Interviewer: The target is the HTH-type transcriptional repressor YtrA from Oceanivirga.

Target sequence: MEFNNKSPIYIQIVDEIIDDIIKKKYVAGEKMISIRDLAVKYTINQNTAMKCLKELELLGIIENRRGIGYFLTEDSKKISSLKKEKVKTSIKNFIKDMSVAGFTKDEIIELIEKEYE

Starting nanobody, numbered sequentially along the chain: QVQLVESGGGVVQTGDSLMLSCTVSGHISDSSTMGWFRQTPRKQREFVAAILSGYEFPIYGNSVKGRFTVSRDNAKNMVYLRMNSLKPEDTAVYFCAVRLKFRYGLGDTDVYDYWGQGTQVTVSS

Computed backbone of the complex, before any changes:
Amino acid sequence: MEFNNKSPIYIQIVDEIIDDIIKKKYVAGEKMISIRDLAVKYTINQNTAMKCLKELELLGIIENRRGIGYFLTEDSKKISSLKKEKVKTSIKNFIKDMSVAGFTKDEIIELIEKEYE
Amino acid sequence: QVQLVESGGGVVQTGDSLMLSCTVSGHISDSSTMGWFRQTPRKQREFVAAILSGYEFPIYGNSVKGRFTVSRDNAKNMVYLRMNSLKPEDTAVYFCAVRLKFRYGLGDTDVYDYWGQGTQVTVSS
Repeated sequence: MEFNNKSPIYIQIVDEIIDDIIKKKYVAGEKMISIRDLAVKYTINQNTAMKCLKELELLGIIENRRGIGYFLTEDSKKISSLKKEKVKTSIKNFIKDMSVAGFTKDEIIELIEKEYE
Repeated sequence: QVQLVESGGGVVQTGDSLMLSCTVSGHISDSSTMGWFRQTPRKQREFVAAILSGYEFPIYGNSVKGRFTVSRDNAKNMVYLRMNSLKPEDTAVYFCAVRLKFRYGLGDTDVYDYWGQGTQVTVSS
């Protein structure tokens, strides 16, 4: 995985994990990757790996079962809500970028329609 | 330039309710995240609640889940924290914060761009 300089590394890893969850690469209630294995997978220290899992837990996406590990939530509403938030943010960022580039709303709609053909 | 001003703090008794407000002056986008933190003198700032972006997706710290409700009024540029069933342990200075650049990292104080001055909440026995 290649990291950029615009955000902390752990936030970029969290974003990738959430994308995998949204793509349904995980089963509800499945045991999540351990801190140690996450650190190995992304070549990061364990403190950074812990930050990743703590962020996912704060979002309500994973749950800590003491002494056992982290598990993907069975609450499909939390995952659906997070997906909606990511989509909304992506759309707003796209519109902002197009406006900076000088495109009008009608031009953007026309371009989008052309891409679906 | 963004400025944040908290209000609504005070002294209340255990079991009482209180609502904090945070007025945001200046321009923030719909994609910004608004958060609430609290601090006691001997501890680092503790995450209380946040609303992701302009969409109503509230997130709560474990110590306040089920008792506190965060909400946002984009038309008024305000964020609210309704605190129910207050306990002495909720006594702290409460801070409003805004982050413009990152989607995640809700509990990480280092990723928030602007902070209010704080408002004191004291819960008596």

Designer: All structures and the effects of all changes come from computed predictions of the complex, not from measurements.

Interviewer: The first step makes two changes to the nanobody, G54R in CDR2 and R103Y in CDR3. What happens?

Designer: The variant scores far below the starting design, which remains the template. Originally, Gly54 only grazes the target's Glu85 and Lys88, while Arg103 rests against the like-charged target Lys86. Removing that repulsion looks reasonable, but the variant cannot be placed on the target with confidence. There are no reliable new contacts to interpret, and either change could be responsible.

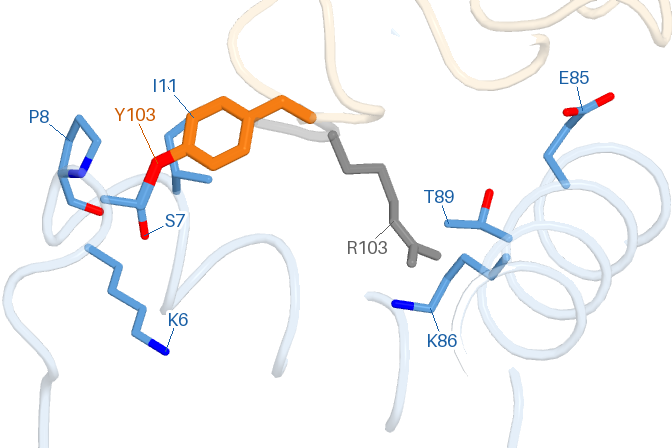
R103Y, with the old side chain in gray, the new one in orange, and target residues including Ile11, Glu85 and Lys86 in blue. Each close-up shows one of several predicted models, with close polar atoms joined by dashes; some don't hold up in repeat predictions, and the text doesn't count them.

Interviewer: What about G105V, in CDR3?

Designer: The modelled interface improves, and this becomes the template. Glycine offers only a backbone hydrogen bond to the target's Glu55. Valine nestles against target Tyr10, Ile11, Val14 and Glu55, probably filling a largely hydrophobic space that glycine leaves empty. The binder's Phe102 also moves, leaving target Ser7, Pro8 and Ile11 for Glu85, Lys86 and Thr89.

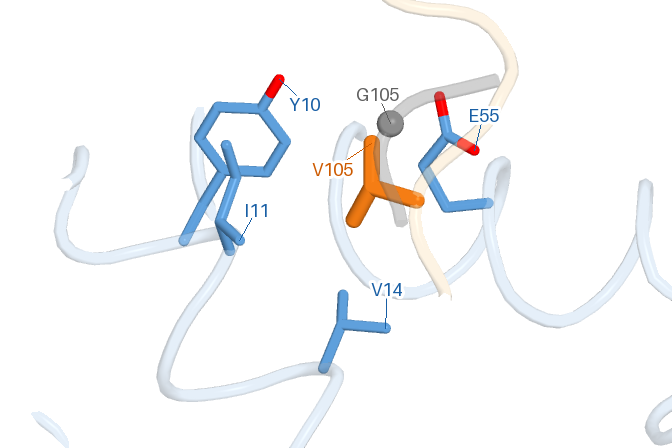
G105V with target Tyr10, Ile11, Val14 and Glu55.

Interviewer: How does S32Y in CDR1 fare?

Designer: Predicted binding is essentially unchanged, so the template keeps serine. Neither side chain holds a consistent contact with the target. Nearby, the binder's Ser31 gains a hydrogen bond to target Asn93, while its Asp30 loses a salt bridge to target Lys92.

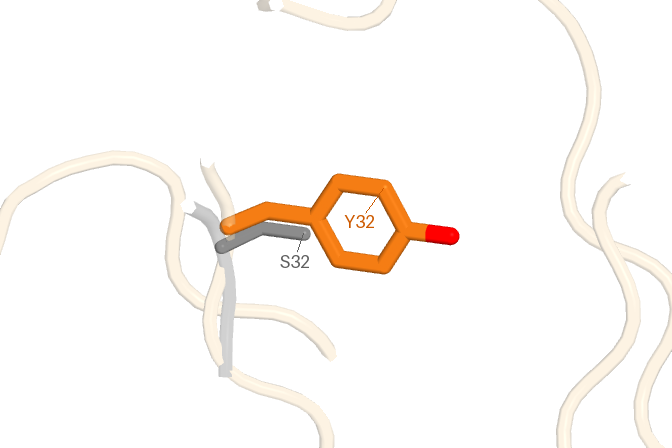
S32Y, with no target residue near enough to be drawn.

Interviewer: And L52A in CDR2 together with Y104D in CDR3?

Designer: Predicted binding is greatly reduced, and both are dropped. In the template, Leu52 just brushes target Leu82 and Glu85, whereas Tyr104 lies against target Asp15, Ile18, Leu82 and Lys86. The variant has no dependable placement. Swapping a well-packed ring for a negative charge near Asp15 is a plausible cause, although this step cannot separate the two changes.

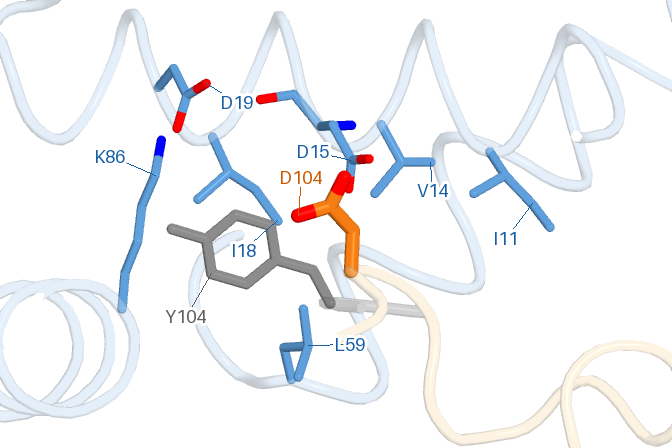
Y104D laid onto the earlier design's pose, with target residues including Asp15, Ile18 and Lys86.

Interviewer: What does S31T do in CDR1?

Designer: It scores about level with the template and is not kept. Serine skims the target's Thr89, Lys92 and Asn93. Threonine's extra methyl group brings closer contact with Thr89 and Lys92, but to no evident benefit.

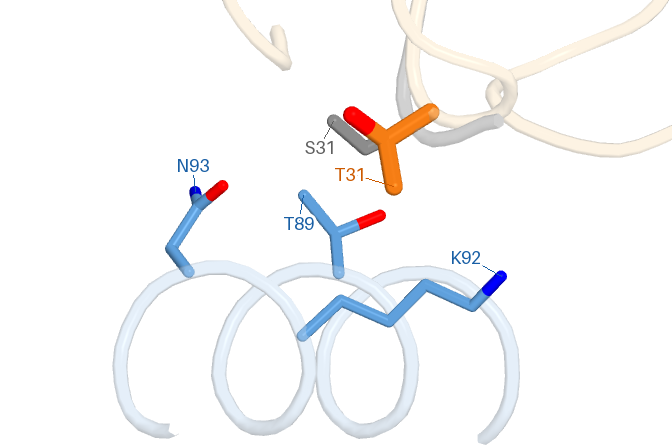
S31T beside target Thr89, Lys92 and Asn93.

Interviewer: What follows from I59M, in CDR2?

Designer: The modelled interface deteriorates sharply, so isoleucine stays. It contacts both Leu58 and Leu59 of the target, whereas methionine keeps only Leu59. Elsewhere, the binder's Ser31 picks up target Thr89. A branched side chain may fit the leucine pair better than a flexible, unbranched one, though the contacts hardly explain so large a drop.

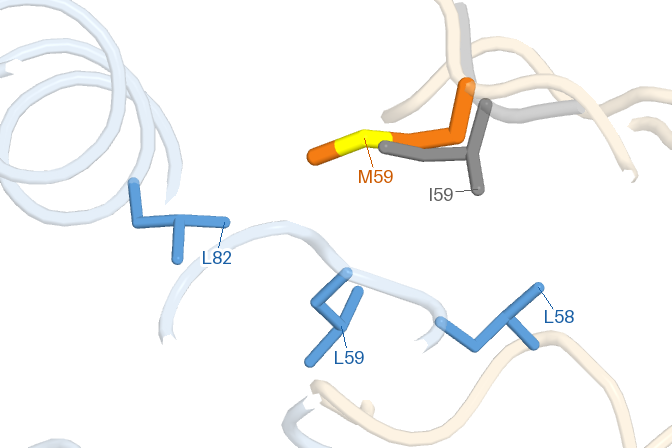
I59M with target Leu58, Leu59 and Leu82.

Interviewer: Suppose F57Y in CDR2 is paired with L106V in CDR3.

Designer: The pair scores above the template and is carried forward. Tyr57 preserves the ring's contacts with target Ser81, Leu82 and Glu85, and its hydroxyl reaches the backbone of target Leu59. The backbones of binder residues 56 and 57 also gain hydrogen bonds to Glu85. Val106 retains the backbone bond to target Glu55 while leaning on Leu58 instead of Leu59. The added bonds may anchor CDR2, but neither change is tested alone.

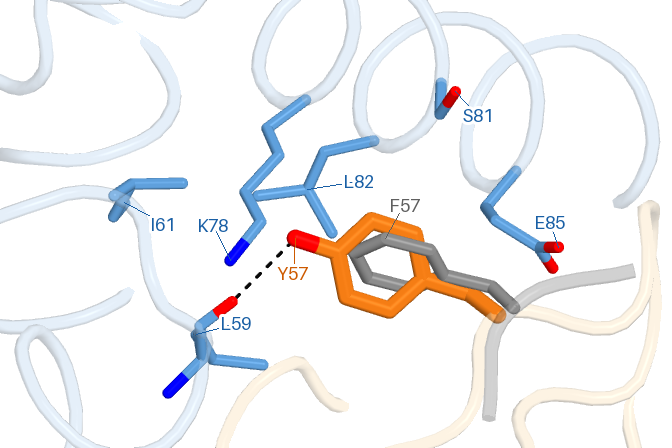
F57Y among target residues including Leu59, Ser81, Leu82 and Glu85.

Interviewer: How about G107S in CDR3?

Designer: There is no appreciable change in predicted binding, and glycine stays. Serine keeps the backbone hydrogen bond to target Glu55 and adds one through its hydroxyl. The binder's Ser31 also meets target Thr89, and its Tyr104 bonds to target Asp19. New hydrogen bonds may bring little when they merely replace bonds to water.

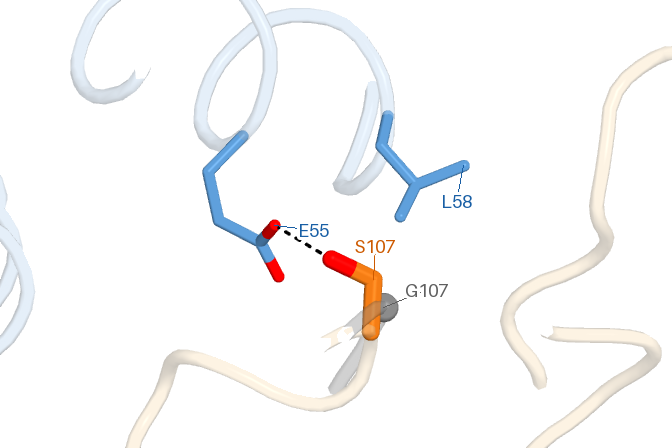
G107S with target Glu55 and Leu58.

Interviewer: And Y55F in CDR2?

Designer: The two versions score about the same, so the template retains tyrosine. Either ring lies along the target's Lys84 and Lys88, with a backbone hydrogen bond to Glu85. The hydroxyl appears dispensable here.

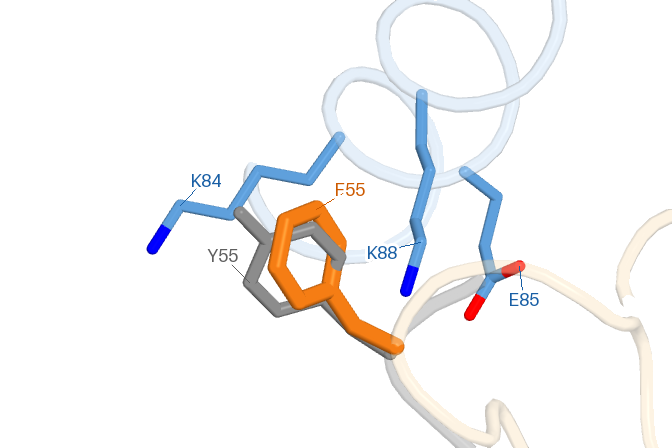
Y55F beside target Lys84, Glu85 and Lys88.

Interviewer: What comes of S31I in CDR1 with R103T in CDR3?

Designer: Predicted binding is improved, and both enter the template. Beforehand, Arg103 has a hydrogen bond to target Ser7, contact with Ile11 and a salt bridge to Asp15. Thr103 simply hydrogen-bonds to Asp15, and the backbone of neighbouring Tyr104 now does too. Ile31 gives up serine's bond to target Asn93 and only grazes Lys92.

The binder also loses Asp30's contact with target Lys92 and Tyr57's bond to target Leu59. The compact threonine may let CDR3 settle against Asp15, but the gain can only be credited to the pair.

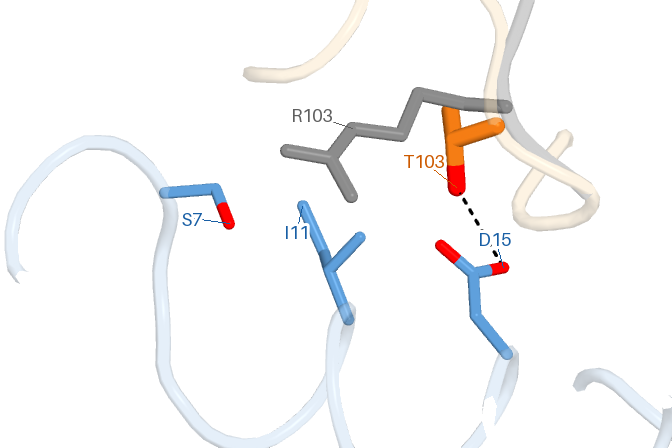
R103T with target Ser7, Ile11 and Asp15.

Interviewer: What is the effect of E56G in CDR2?

Designer: The modelled interface improves, giving a new template. Glutamate has a salt bridge to target Lys84 and a backbone hydrogen bond to Ser81. Glycine trades these for a backbone bond to target Glu85, and the binder's Tyr57 recovers its bond to the backbone of target Leu59. Glycine's conformational freedom may let the loop fit the helix more closely, outweighing the lost charge pair.

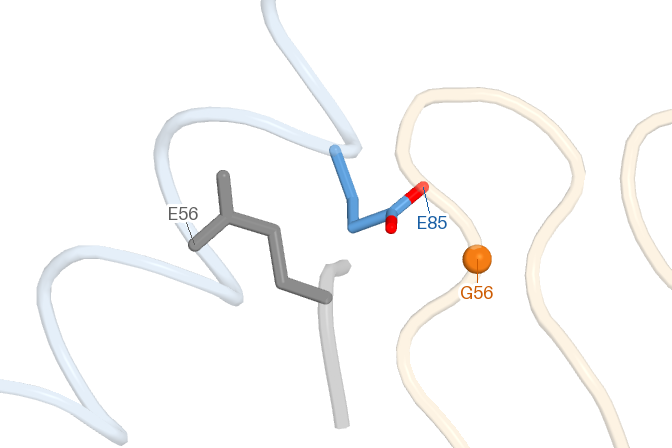
E56G near target Glu85, with the old binder laid onto the new pose.

Interviewer: Take D30Y in CDR1 and V106F in CDR3. How do they do?

Designer: They score below the template and are discarded. Asp30's salt bridge to target Lys96 gives way to tyrosine contacts with Thr89 and Lys92. Phe106 keeps the backbone bond to target Glu55 and reaches Leu59.

The binder's Tyr55 and Tyr57 gain contacts with target Glu85 and Lys78, respectively. However, its Tyr104 loses a hydrogen bond to the backbone of target Leu82, and its Val111 leaves target Ile11. The added bulk may displace CDR3, or the missing salt bridge may matter.

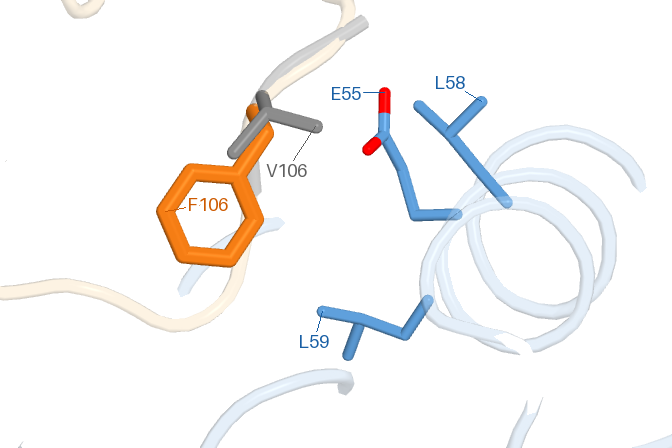
V106F with target Glu55, Leu58 and Leu59.

Interviewer: What does G107S do on the present template?

Designer: Once more, predicted binding holds about steady, and glycine is retained. Serine again adds a side-chain hydrogen bond to target Glu55 alongside the backbone one, with no clear advantage in either background.

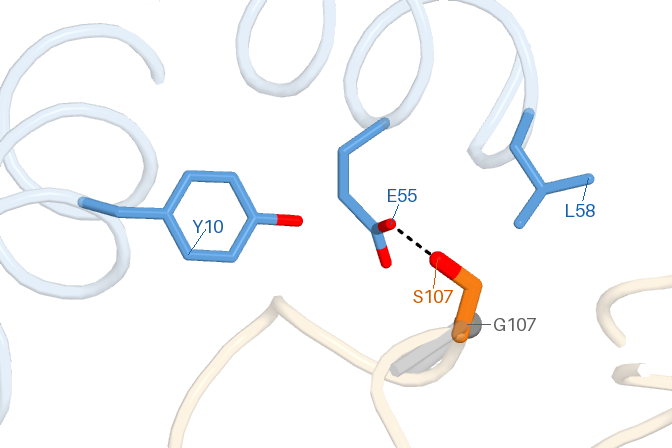
G107S beside target Tyr10, Glu55 and Leu58.

Interviewer: And F102I in CDR3?

Designer: Predicted binding is reduced, so phenylalanine stays. Its ring spans target Glu85, Lys86 and Thr89, while isoleucine touches Thr89 and Asn93. A broad, flat ring probably covers the carbon portions of those charged side chains better. New contacts from binder Tyr55 to target Glu85 and binder Thr103 to target Ile11 do not make up the difference.

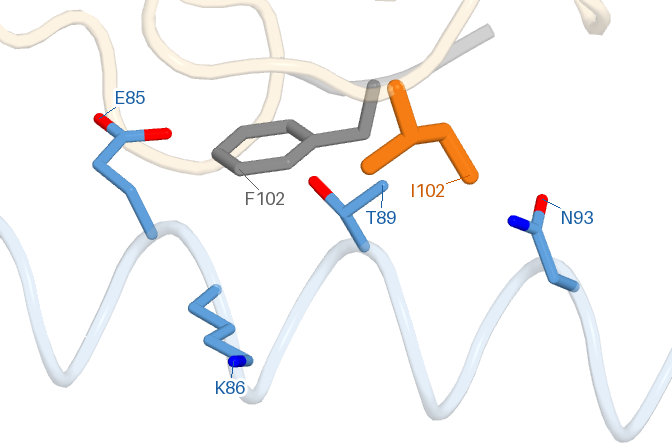
F102I with target Glu85, Lys86, Thr89 and Asn93.

Interviewer: What happens with G54N and Y55E, side by side in CDR2?

Designer: The modelled interface deteriorates, and neither is adopted. Gly54 makes backbone hydrogen bonds to target Glu85 and Lys88, whereas asparagine bonds to Lys92 instead. Glutamate at binder position 55 contacts target Glu85 and forms a salt bridge with Lys88, but lacks tyrosine's contact with Lys84 and its backbone bond to Glu85. The loop's backbone bonding seems more valuable than the new charge pair.

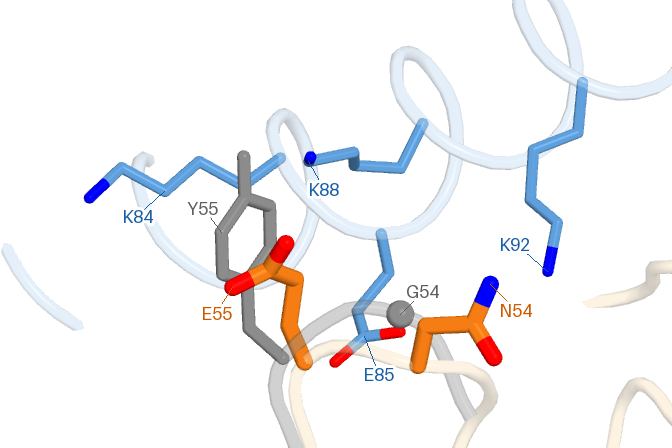
Y55E and G54N with target Lys84, Glu85, Lys88 and Lys92.

Interviewer: How about G54Y with Y57W in the same loop?

Designer: This combination scores below the template, which stands. Tyr54 keeps the backbone bond to target Glu85 but rests against Lys88 instead of bonding to it. Trp57 holds only target Ser81, losing tyrosine's links to Leu59, Leu82 and Glu85.

Although binder Tyr55 gains contact with target Glu85, CDR3 shifts: Tyr104 switches its hydrogen bond from target Leu82 to Asp19, and Val105 loses target Tyr10. Together, the larger side chains may be too bulky for the existing fit.

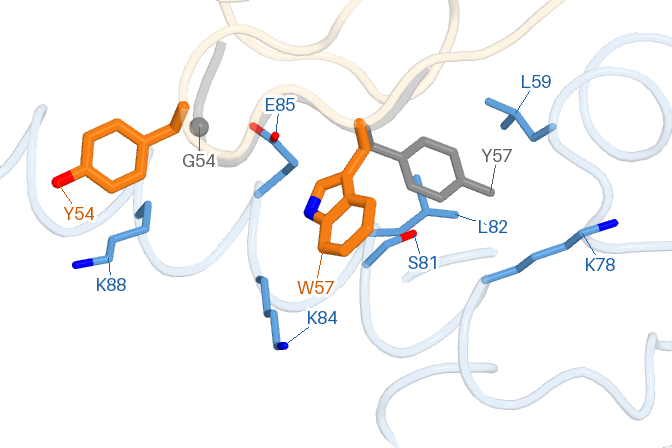
Y57W and G54Y among target residues including Leu59, Ser81, Leu82, Glu85 and Lys88.

Interviewer: And Y57M in CDR2 with F102Q in CDR3?

Designer: Predicted binding is reduced, leaving the template as it is. Met57 preserves the contacts with target Ser81, Leu82 and Glu85 but has no hydroxyl for the backbone of Leu59. Gln102 keeps target Thr89 and bonds to Asn93, giving up Glu85 and Lys86.

The binder's Tyr104 again trades its bond to target Leu82 for Asp19, and also loses Lys86. Binder Ser53 gains a backbone bond to target Lys92 as Gly54 loses one to target Lys88. The result fits the value of the Phe102 ring suggested by F102I, though Y57M may contribute.

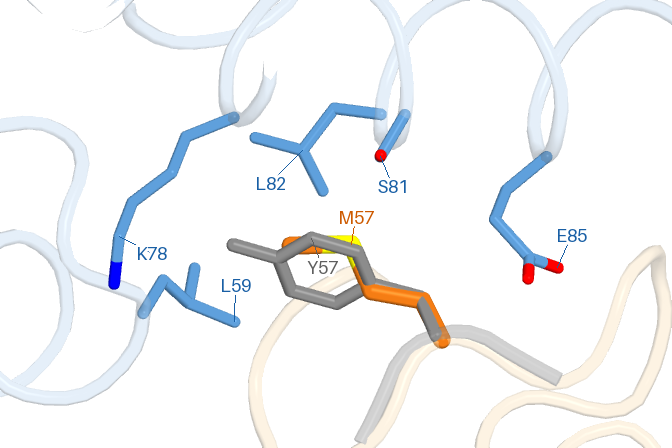
Y57M with target Leu59, Lys78, Ser81, Leu82 and Glu85.

Interviewer: Which design comes out best overall?

Designer: The one carrying S31I, E56G, F57Y, R103T, G105V and L106V. It scores far above the starting nanobody, and its interface is predicted with confidence.

Final sequence: QVQLVESGGGVVQTGDSLMLSCTVSGHISDISTMGWFRQTPRKQREFVAAILSGYGYPIYGNSVKGRFTVSRDNAKNMVYLRMNSLKPEDTAVYFCAVRLKFTYVVGDTDVYDYWGQGTQVTVSS

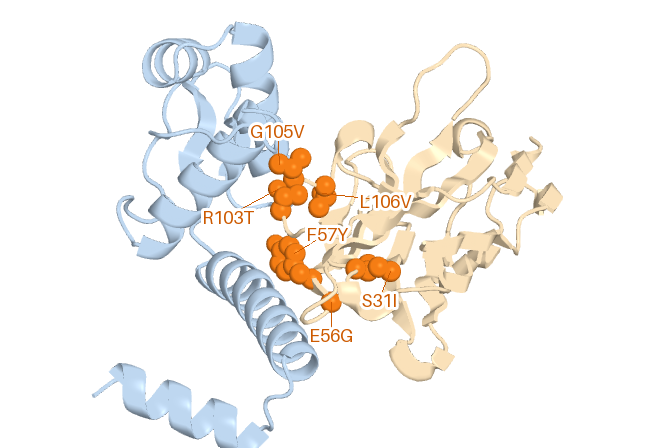
The whole final complex, with the target in pale blue, the binder in pale orange and side chains that differ from the start as orange spheres.

Interviewer: So what does this target want from a binder?

Designer: In CDR3, the predictions favor a compact hydrophobic side chain at 105, where valine meets target Tyr10, Ile11 and Val14, and an aromatic ring at 102 across target Glu85, Lys86 and Thr89. Between them, Tyr104 sits against target Asp15, Ile18, Leu82 and Lys86, and the small polar Thr103 bonds to Asp15, though the evidence for both comes from paired changes. The binder's backbone at 106 and 107 engages target Glu55, and its Asp108 bonds to target Tyr10.

In CDR2, they favor branched Ile59 against target Leu58 and Leu59, and a backbone able to hydrogen-bond to target Glu85, with glycine at 56 and probably at 54. Either tyrosine or phenylalanine suits binder position 55, along target Lys84 and Lys88. Tyrosine appears preferable at 57, again judging from paired changes.

The predictions argue against methionine at binder position 59 and against removing the ring at 102. Less directly, they disfavor aspartate at 104 and added bulk at 54, 57 or 106. Single changes at 31, 32 and 107 make little difference. Overall, they favor close packing and backbone hydrogen bonds over extra salt bridges to the target's lysines.